# A minibinder for a Pseudomonas LysR family regulator

The target was a LysR family transcriptional regulator from Pseudomonas, possibly a single domain of the full protein.

Target sequence: MERAQSNLDALREGNTPNVAIGTSPASAPSLVPDAILYFLEKHPKAQVSLQENTMNVLLERLQLGQLDVVVGRVDNYQPSQALHSEMLFREPMQVVARPGHPLATRTGLSWDDLYQYDWLLWPPATPIRNRLDTALSNAGRKPLPCRIESSSLMANLWLMQNSDMLSVASGRVAEHFHGRGLLQRLDFELEAEGSIGMCWRDEPHIEGAVLDLLESLREAARMPIRKPSQRPAERSGNDAVIT

Starting minibinder, 73 residues: NEYGEEIIAFAEYALEMLSEKASPDQIEIVKELKELYEELVKEYRQAESEDEEDAILDKIAELIKEVIKVAKQ

Predicted structure:
């Protein structure tokens, strides 16, 4: 009797607004923690549960009512699943080649221009390859002429230096190497590149706490508490102002 | 330090590739390039600001370009 009454009291206290968030690994380090902090400012007594998993598992749990919001890659989401989705920010990807590549001086490149060359591609099931395959599918394009499939960044960089093969890189790697003359970014816009977004159930009456959580995610995307482009301070000793 | 480690890793990779295929005429330049690499990485690890790190990374990038040039001879 006393244990049953204690369980009822815990359930009653647990009726305060609680939100359950699922996150992919890509959005777990900063976006989602910042959003939780914004949300708790608005709801100081709320409880937040956070779980990390693959998007497949998270979307299933969202449909089953076990999660309120899922955060992660939304590029391949199909809207017929009675879910809303919203992009929060893009994570760019770029086509790259060796410095001095024949395409390096061209502007307004098309897929047809890129198909004239062999490609060095990351294996399937890697995030960068999946984003490229999605862009091709969305453009209605056949597979690229892949000459080499490799999961080694260093080997890929070396192979590109010694050939006219094309590849893709994250915007970070592409910019860092391009600025030092070690790679060439090509003037081509990958349309459906990796984007981070959020999903929630399409319901007639969405709970107010869930709506506030969605807004907190939008705030975190606009105004991150930690700057995403800032270098880690660990090596420089601190964050001293640099000229 | 996610930006600099990839450049340093590529410099090491490029030197290893050059060393494996160096002709007898190239042994001395490979030795000099390796010594310069080690010196630059030591300076990078001792740098106290992002500006110092970036300046050293620019030198490591020039080293990589020289390694690639020698490898193509």
């Amino acid at each position: 009797m006393e244990r049953a009454q204690s369980n009822l009291d815990a359930l009653r206290e647990g009726n305060t607004p609680n939100v359950a968030i699922g996150t992919s690994p890509a959005s777990a380090p900063s976006l989602v923690p910042d959003a939780i902090l914004y949300f708790l400012e608005k709801h100081p007594k709320a409880q937040v549960s956070l779980q990390e998993n693959t998007m497949n598992v998270l979307l299933e749990r969202l449909q089953l009512g076990q999660l309120d919001v899922v955060v992660g890659r939304v590029d391949n989401y199909q809207p017929s699943q009675a879910l809303h989705s919203e992009m929060l920010f893009r994570e760019p990807m770029q086509v790259v080649a060796r410095p001095g590549h024949p395409l390096a001086t061209r502007t307004g490149l098309s897929w047809d221009d890129l198909y004239q060359y062999d490609w060095l591609l990351w294996p399937p099931a890697t995030p960068i390859r999946n984003r490229l395959d999605t862009a091709l599918s969305n453009a209605g394009r056949k597979p690229l002429p892949c000459r080499i499939e490799s999961s080694s960044l260093m080997a890929n960089l070396w192979l590109m230096q010694n050939s006219d093969m094309l590849s893709v890189a994250s915007g970070r790697v592409a910019e860092h190497f391009h600025g030092r003359g070690l790679l060439q970014r090509l003037d081509f816009e990958l349309e459906a590149e990796g984007s981070i977004g959020m999903c929630w159930r399409d319901e007639p009456h969405i709970e107010g706490a869930v709506l506030d959580l969605l807004e907190s995610l939008r705030e975190a995307a606009r105004m991150p508490i930690r700057k995403p482009s800032q270098r880690p301070a660990e090596r420089s000793g601190n964050d001293a102002v640099i000229t | 330090n996610e930006y600099g480690e990839e450049i340093i890793a590529f410099a090491e990779y490029a030197l290893e590739m050059l060393s494996e295929k160096a002709s007898p005429d190239q042994i001395e330049i490979v030795k000099e390039l390796k010594e310069l690499y080690e010196e630059l990485v030591k300076e990078y690890r001792q740098a106290e600001s992002e500006d110092e790190e970036d300046a050293i990374l620019d030198k490591i990038a020039e080293l990589i370009k020289e390694v690639i040039k020698v490898a193509k001879q």

The site combined a largely hydrophobic helical stretch of the target (M154, A155, L157, W158, Q161) with a second stretch bearing R172, H176, F177 and R180, followed by the loop residues G181 and L182. The binder met it with its N-terminal loop and helices 1 and 3. All structures and outcomes below were computed, and remain plausible but untested predictions.

Each variant was made from the running best and compared with it. Edits always refer to the binder.

## 1. Y44L/D51E/D54L

Y44 in helix 2 and D51 in helix 3 had no stable target contact, while D54 formed a salt bridge with the target's R180. The variant ranked far lower, and the model could not place it reliably. Losing the salt bridge may have contributed, as may disturbing the fold, but the edits could not be separated.

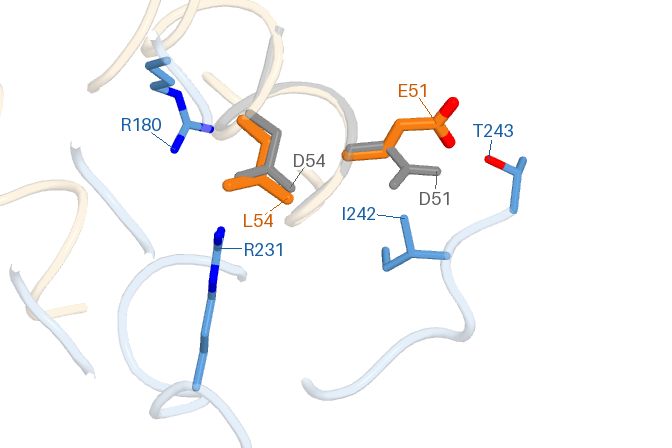
D54L and D51E on the earlier pose near R180 and R231, with old side chains gray, new ones orange and target residues blue. Here and below, any dashes link polar atoms that lie close in one sampled model; the text follows the consensus of the predictions, so the two can differ.

## 2. Y3F

Y3, in the N-terminal loop, lay against the target's R172, H176 and R231. The variant came out ahead in the prediction and became the running best. F3 kept R172 and H176 and exchanged R231 for V173, while the binder's E6 and F10 lost touch with F177. Without the hydroxyl, the ring probably sat more comfortably against nonpolar V173.

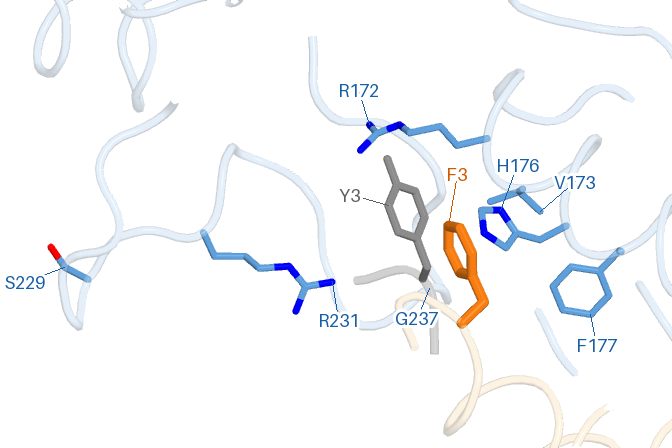
Y3F with target residues R172, V173, H176 and F177.

## 3. Y13F/D58E/I68L

Y13 in helix 1 covered the target's M154, A155 and W158. In helix 3, D58 paired with R180 and I68 rested on Q161. The combination ranked lower. All those contacts survived and L68 also reached W158, but the binder's A61 left R180 and its A71 left W158. Helix 3 may have been seated less well, though no single edit could be blamed.

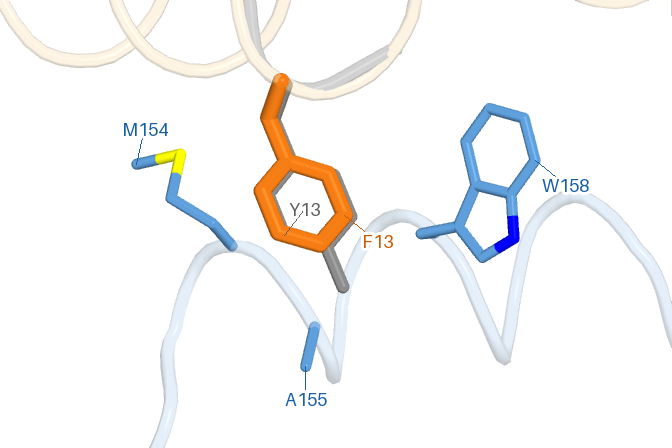
Y13F with target residues M154, A155 and W158.

## 4. E2D/Y13P/A61F

The loop residue E2 formed a salt bridge with the target's R172, Y13 covered M154, A155 and W158, and A61 in helix 3 sat against R180 and L182. By the model, this variant was much less likely to bind, and its position on the target was uncertain. Proline tends to break helices and phenylalanine needs far more room than alanine, so either could have been responsible.

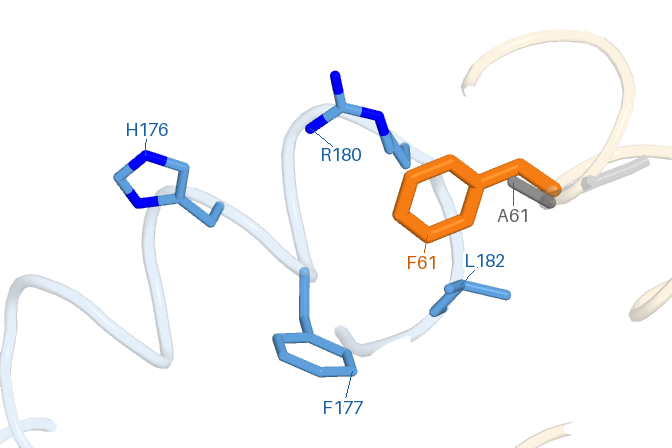
A61F on the earlier pose near target residues F177, R180 and L182.

## 5. M17W/A61E/I64S

M17 in helix 1 touched the target's W158, A61 touched R180 and L182, and I64 in helix 3 also met L182. These edits were expected to hurt greatly, and no dependable complex emerged. Polar side chains at 61 and 64 plausibly spoiled the hydrophobic contact with L182, although the bulky W17 could not be ruled out.

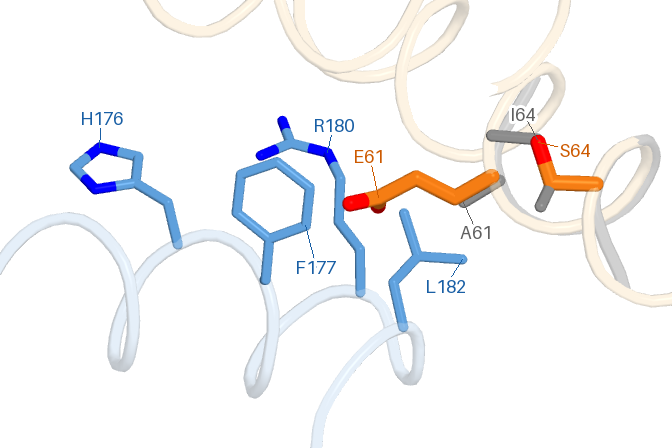
A61E and I64S on the earlier pose near target residues R180 and L182.

## 6. I7L

I7 in helix 1 nestled against the target's F177 and R180. The variant fell behind in the prediction. L7 only grazed H176, F177, R180 and L182, and the binder's A61 lost L182. Since leucine and isoleucine are the same size, the fit seemed to depend on where the side chain branched.

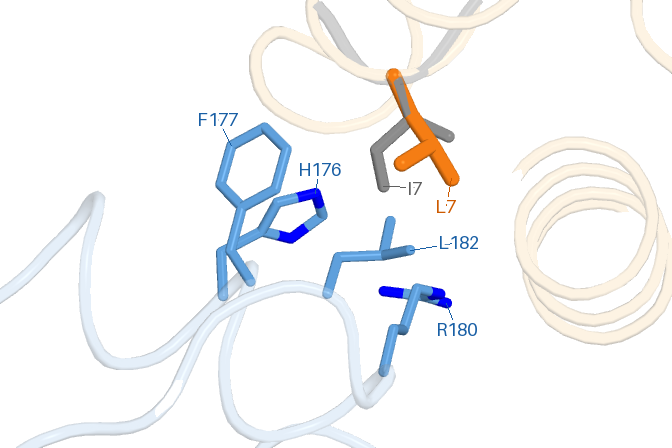
I7L with target residues H176, F177, R180 and L182.

## 7. D54P

D54, early in helix 3, supplied a salt bridge to the target's R180. With proline there, the design ranked lower. P54 only brushed the arginine. The lost charge pair was a likely cause, consistent with variant 1, though proline may also have strained the helix.

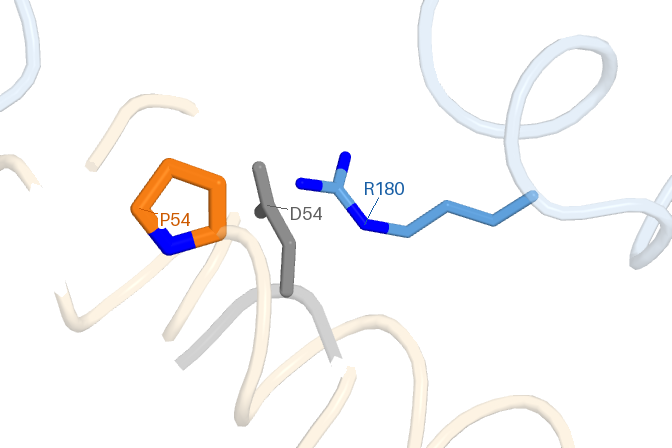
D54P with target residue R180.

## 8. F10E

F10 in helix 1 lay among the target's M154, L157, W158 and Q161. The edit made binding far less likely, by the model, which found no convincing placement. Glutamate presumably removed a central hydrophobic anchor and put a charge on a surface with little to compensate for it.

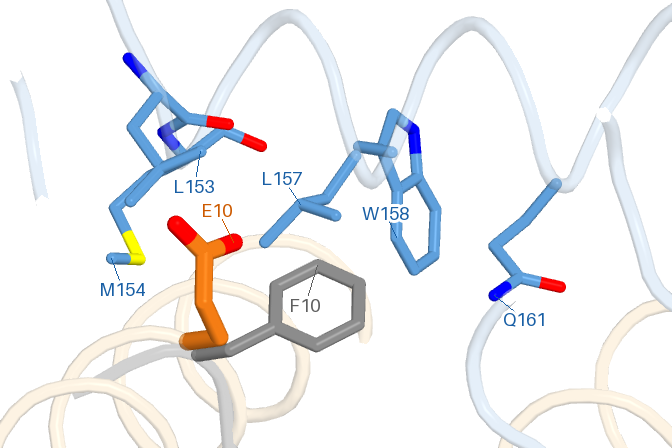
F10E on the earlier pose near target residues M154, L157, W158 and Q161.

## 9. F3W

F3 rested on the target's R172, V173 and H176. Tryptophan in its place was expected to hurt. W3 retained only H176, suggesting that the larger ring could not settle beside V173. Of the aromatic residues tried here, the smallest appeared to fit best.

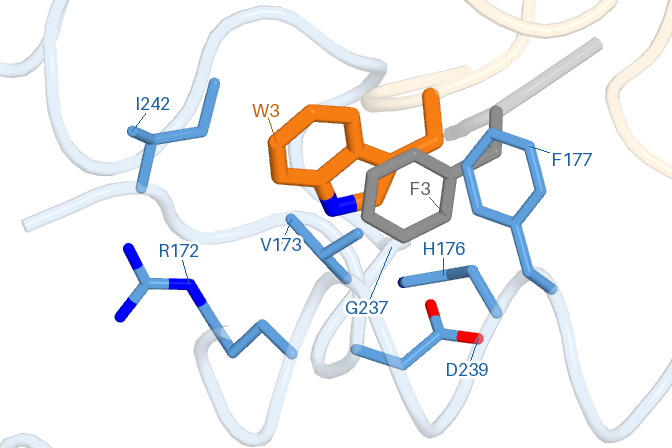
F3W with target residues R172, V173 and H176.

## 10. A9F

A9 in helix 1 touched the target's M154. The variant came out far behind in the prediction. F9 still met M154, but the binder shifted on the target, and F3 gained a backbone hydrogen bond with H176. The rigid ring may have pushed the binder out of a more favorable position.

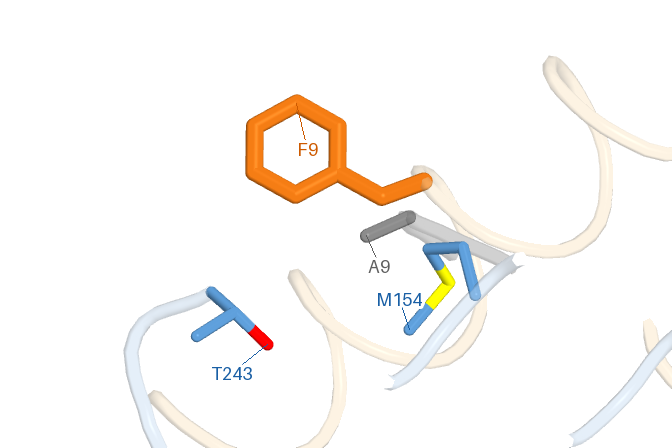
A9F with target residues M154 and T243.

## 11. M17K

M17 lay against the target's W158. The lysine variant ranked about level with the running best and was not kept. K17 still touched W158, probably through its hydrocarbon stem, which can stand in for methionine. Elsewhere, the binder's K72 came near the like-charged R98 of the target.

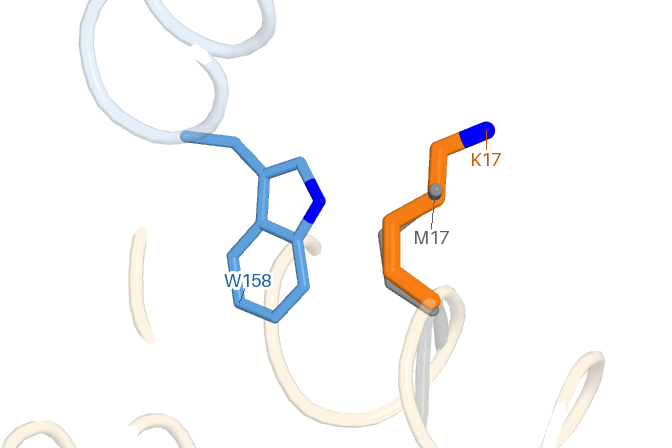
M17K with target residue W158.

## 12. A9E/I29T/I68V

A9 touched the target's M154 and I68 touched Q161, while I29 in helix 2 had no lasting target contact. By the model, this variant was more likely to bind, and it became the running best. E9 and V68 kept the same partners, T29 remained off the interface, and the binder's A61 lost R180. These contacts did not explain the gain, nor could any one edit be credited. Position 9 evidently had room for a flexible, charged side chain, despite the result with phenylalanine.

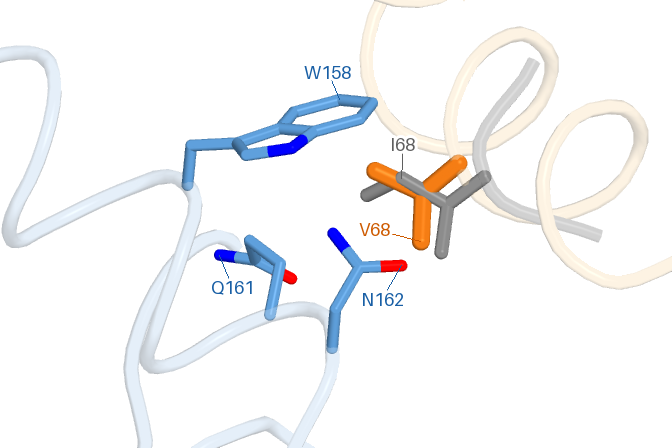
I68V with target residues W158, Q161 and N162.

## 13. I64V

I64 leaned on the target's L182. Shortening it by one carbon was expected to hurt severely. V64 still reached L182 and the binder's E6 regained F177, so the contacts did not account for so large a drop. The missing carbon may have helped fill the interface or brace the binder's own helices.

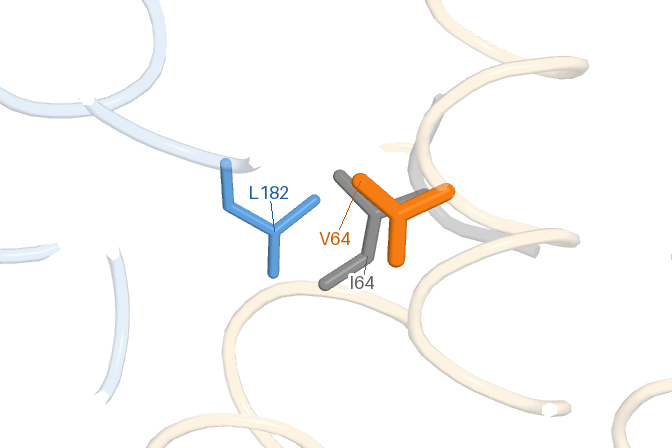
I64V with target residue L182.

## 14. N1D

N1, at the tip of the loop, made only glancing contact with the target's H176 and R180. The variant ranked lower, even though D1 formed a salt bridge with R180. The reason was unclear. The binder's D54 and D58 already paired with that arginine, so a further acid may have competed with them.

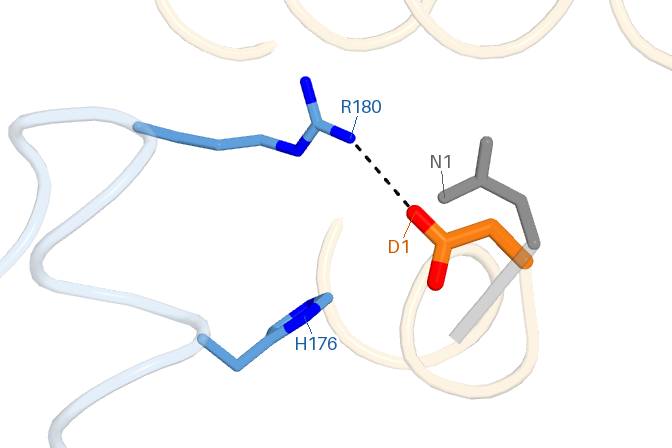
N1D with target residues H176 and R180.

## 15. E16Q/V67I/K69A

E16 in helix 1 and K69 in helix 3 had no persistent target contacts, and V67 only skimmed the target's W158. The prediction was essentially unchanged, and the edits were not carried forward. I67 also skimmed W158, while Q16 and A69 stayed off the interface, which probably explained the indifference.

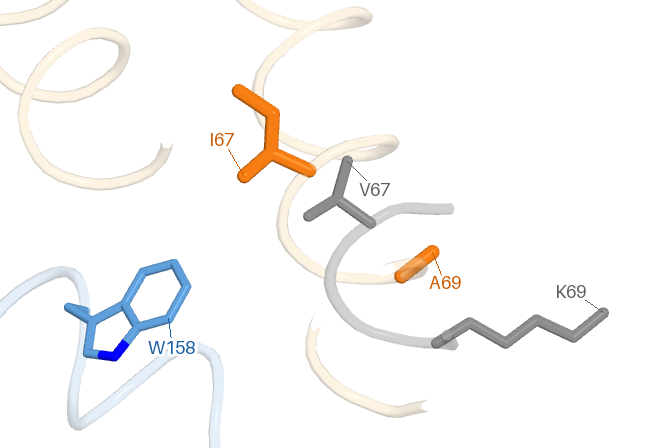
V67I and K69A with target residue W158.

## 16. A71S

A71, near the end of helix 3, sat against the target's W158. Serine left the design ranking about the same and was not adopted. S71 kept that contact and added a hydrogen bond to N162. Such a bond may gain little when it merely replaces bonds to water.

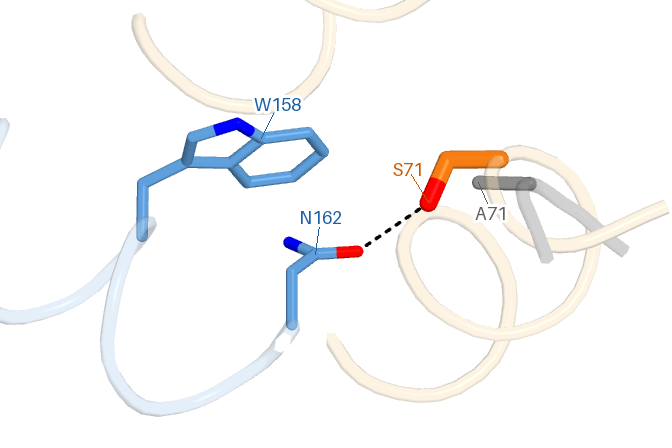
A71S with target residues W158 and N162.

## The final design

The overall best was variant 12, carrying Y3F/A9E/I29T/I68V relative to the start. It ranked far higher than the starting design, and its interface was predicted with confidence.

Final sequence: NEFGEEIIEFAEYALEMLSEKASPDQIETVKELKELYEELVKEYRQAESEDEEDAILDKIAELIKEVVKVAKQ

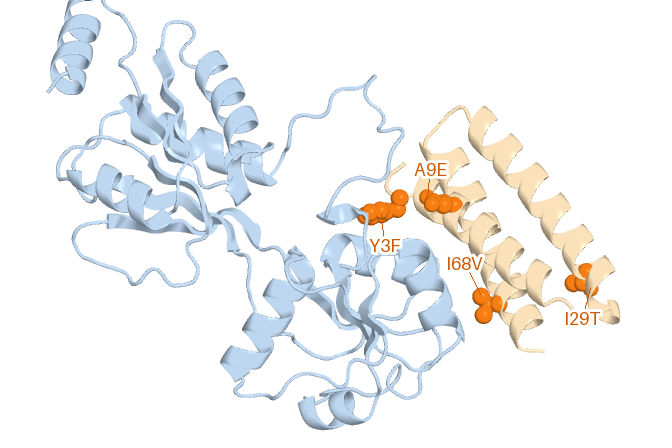
The final complex, with the target pale blue, the binder pale orange and the side chains changed from the start as orange spheres.

## What the target wanted from a binder

The predictions favored a hydrophobic face on helix 1, with F10 against the target's M154, L157, W158 and Q161. The binder's Y13, A14 and M17 extended the cover over W158, and lysine served about as well at 17. Around the target's V173, F177 and L182, shape mattered closely: phenylalanine was preferred to tyrosine or tryptophan at binder position 3, isoleucine to leucine at 7, and isoleucine to valine at 64. Alanine remained at 61, where larger residues were tried only alongside other edits.

Acidic residues complemented the target's arginines, with E2 facing R172 and D54 and D58 facing R180, although only D54 was tested alone. Additional polar contacts were not enough in themselves, since a new salt bridge from position 1 was expected to hurt and a new hydrogen bond from 71 made no evident difference. The predictions argued most strongly against glutamate at 10, a bulky ring at 9 and a shorter side chain at 64, and also disfavored replacing the acid at 54 with proline.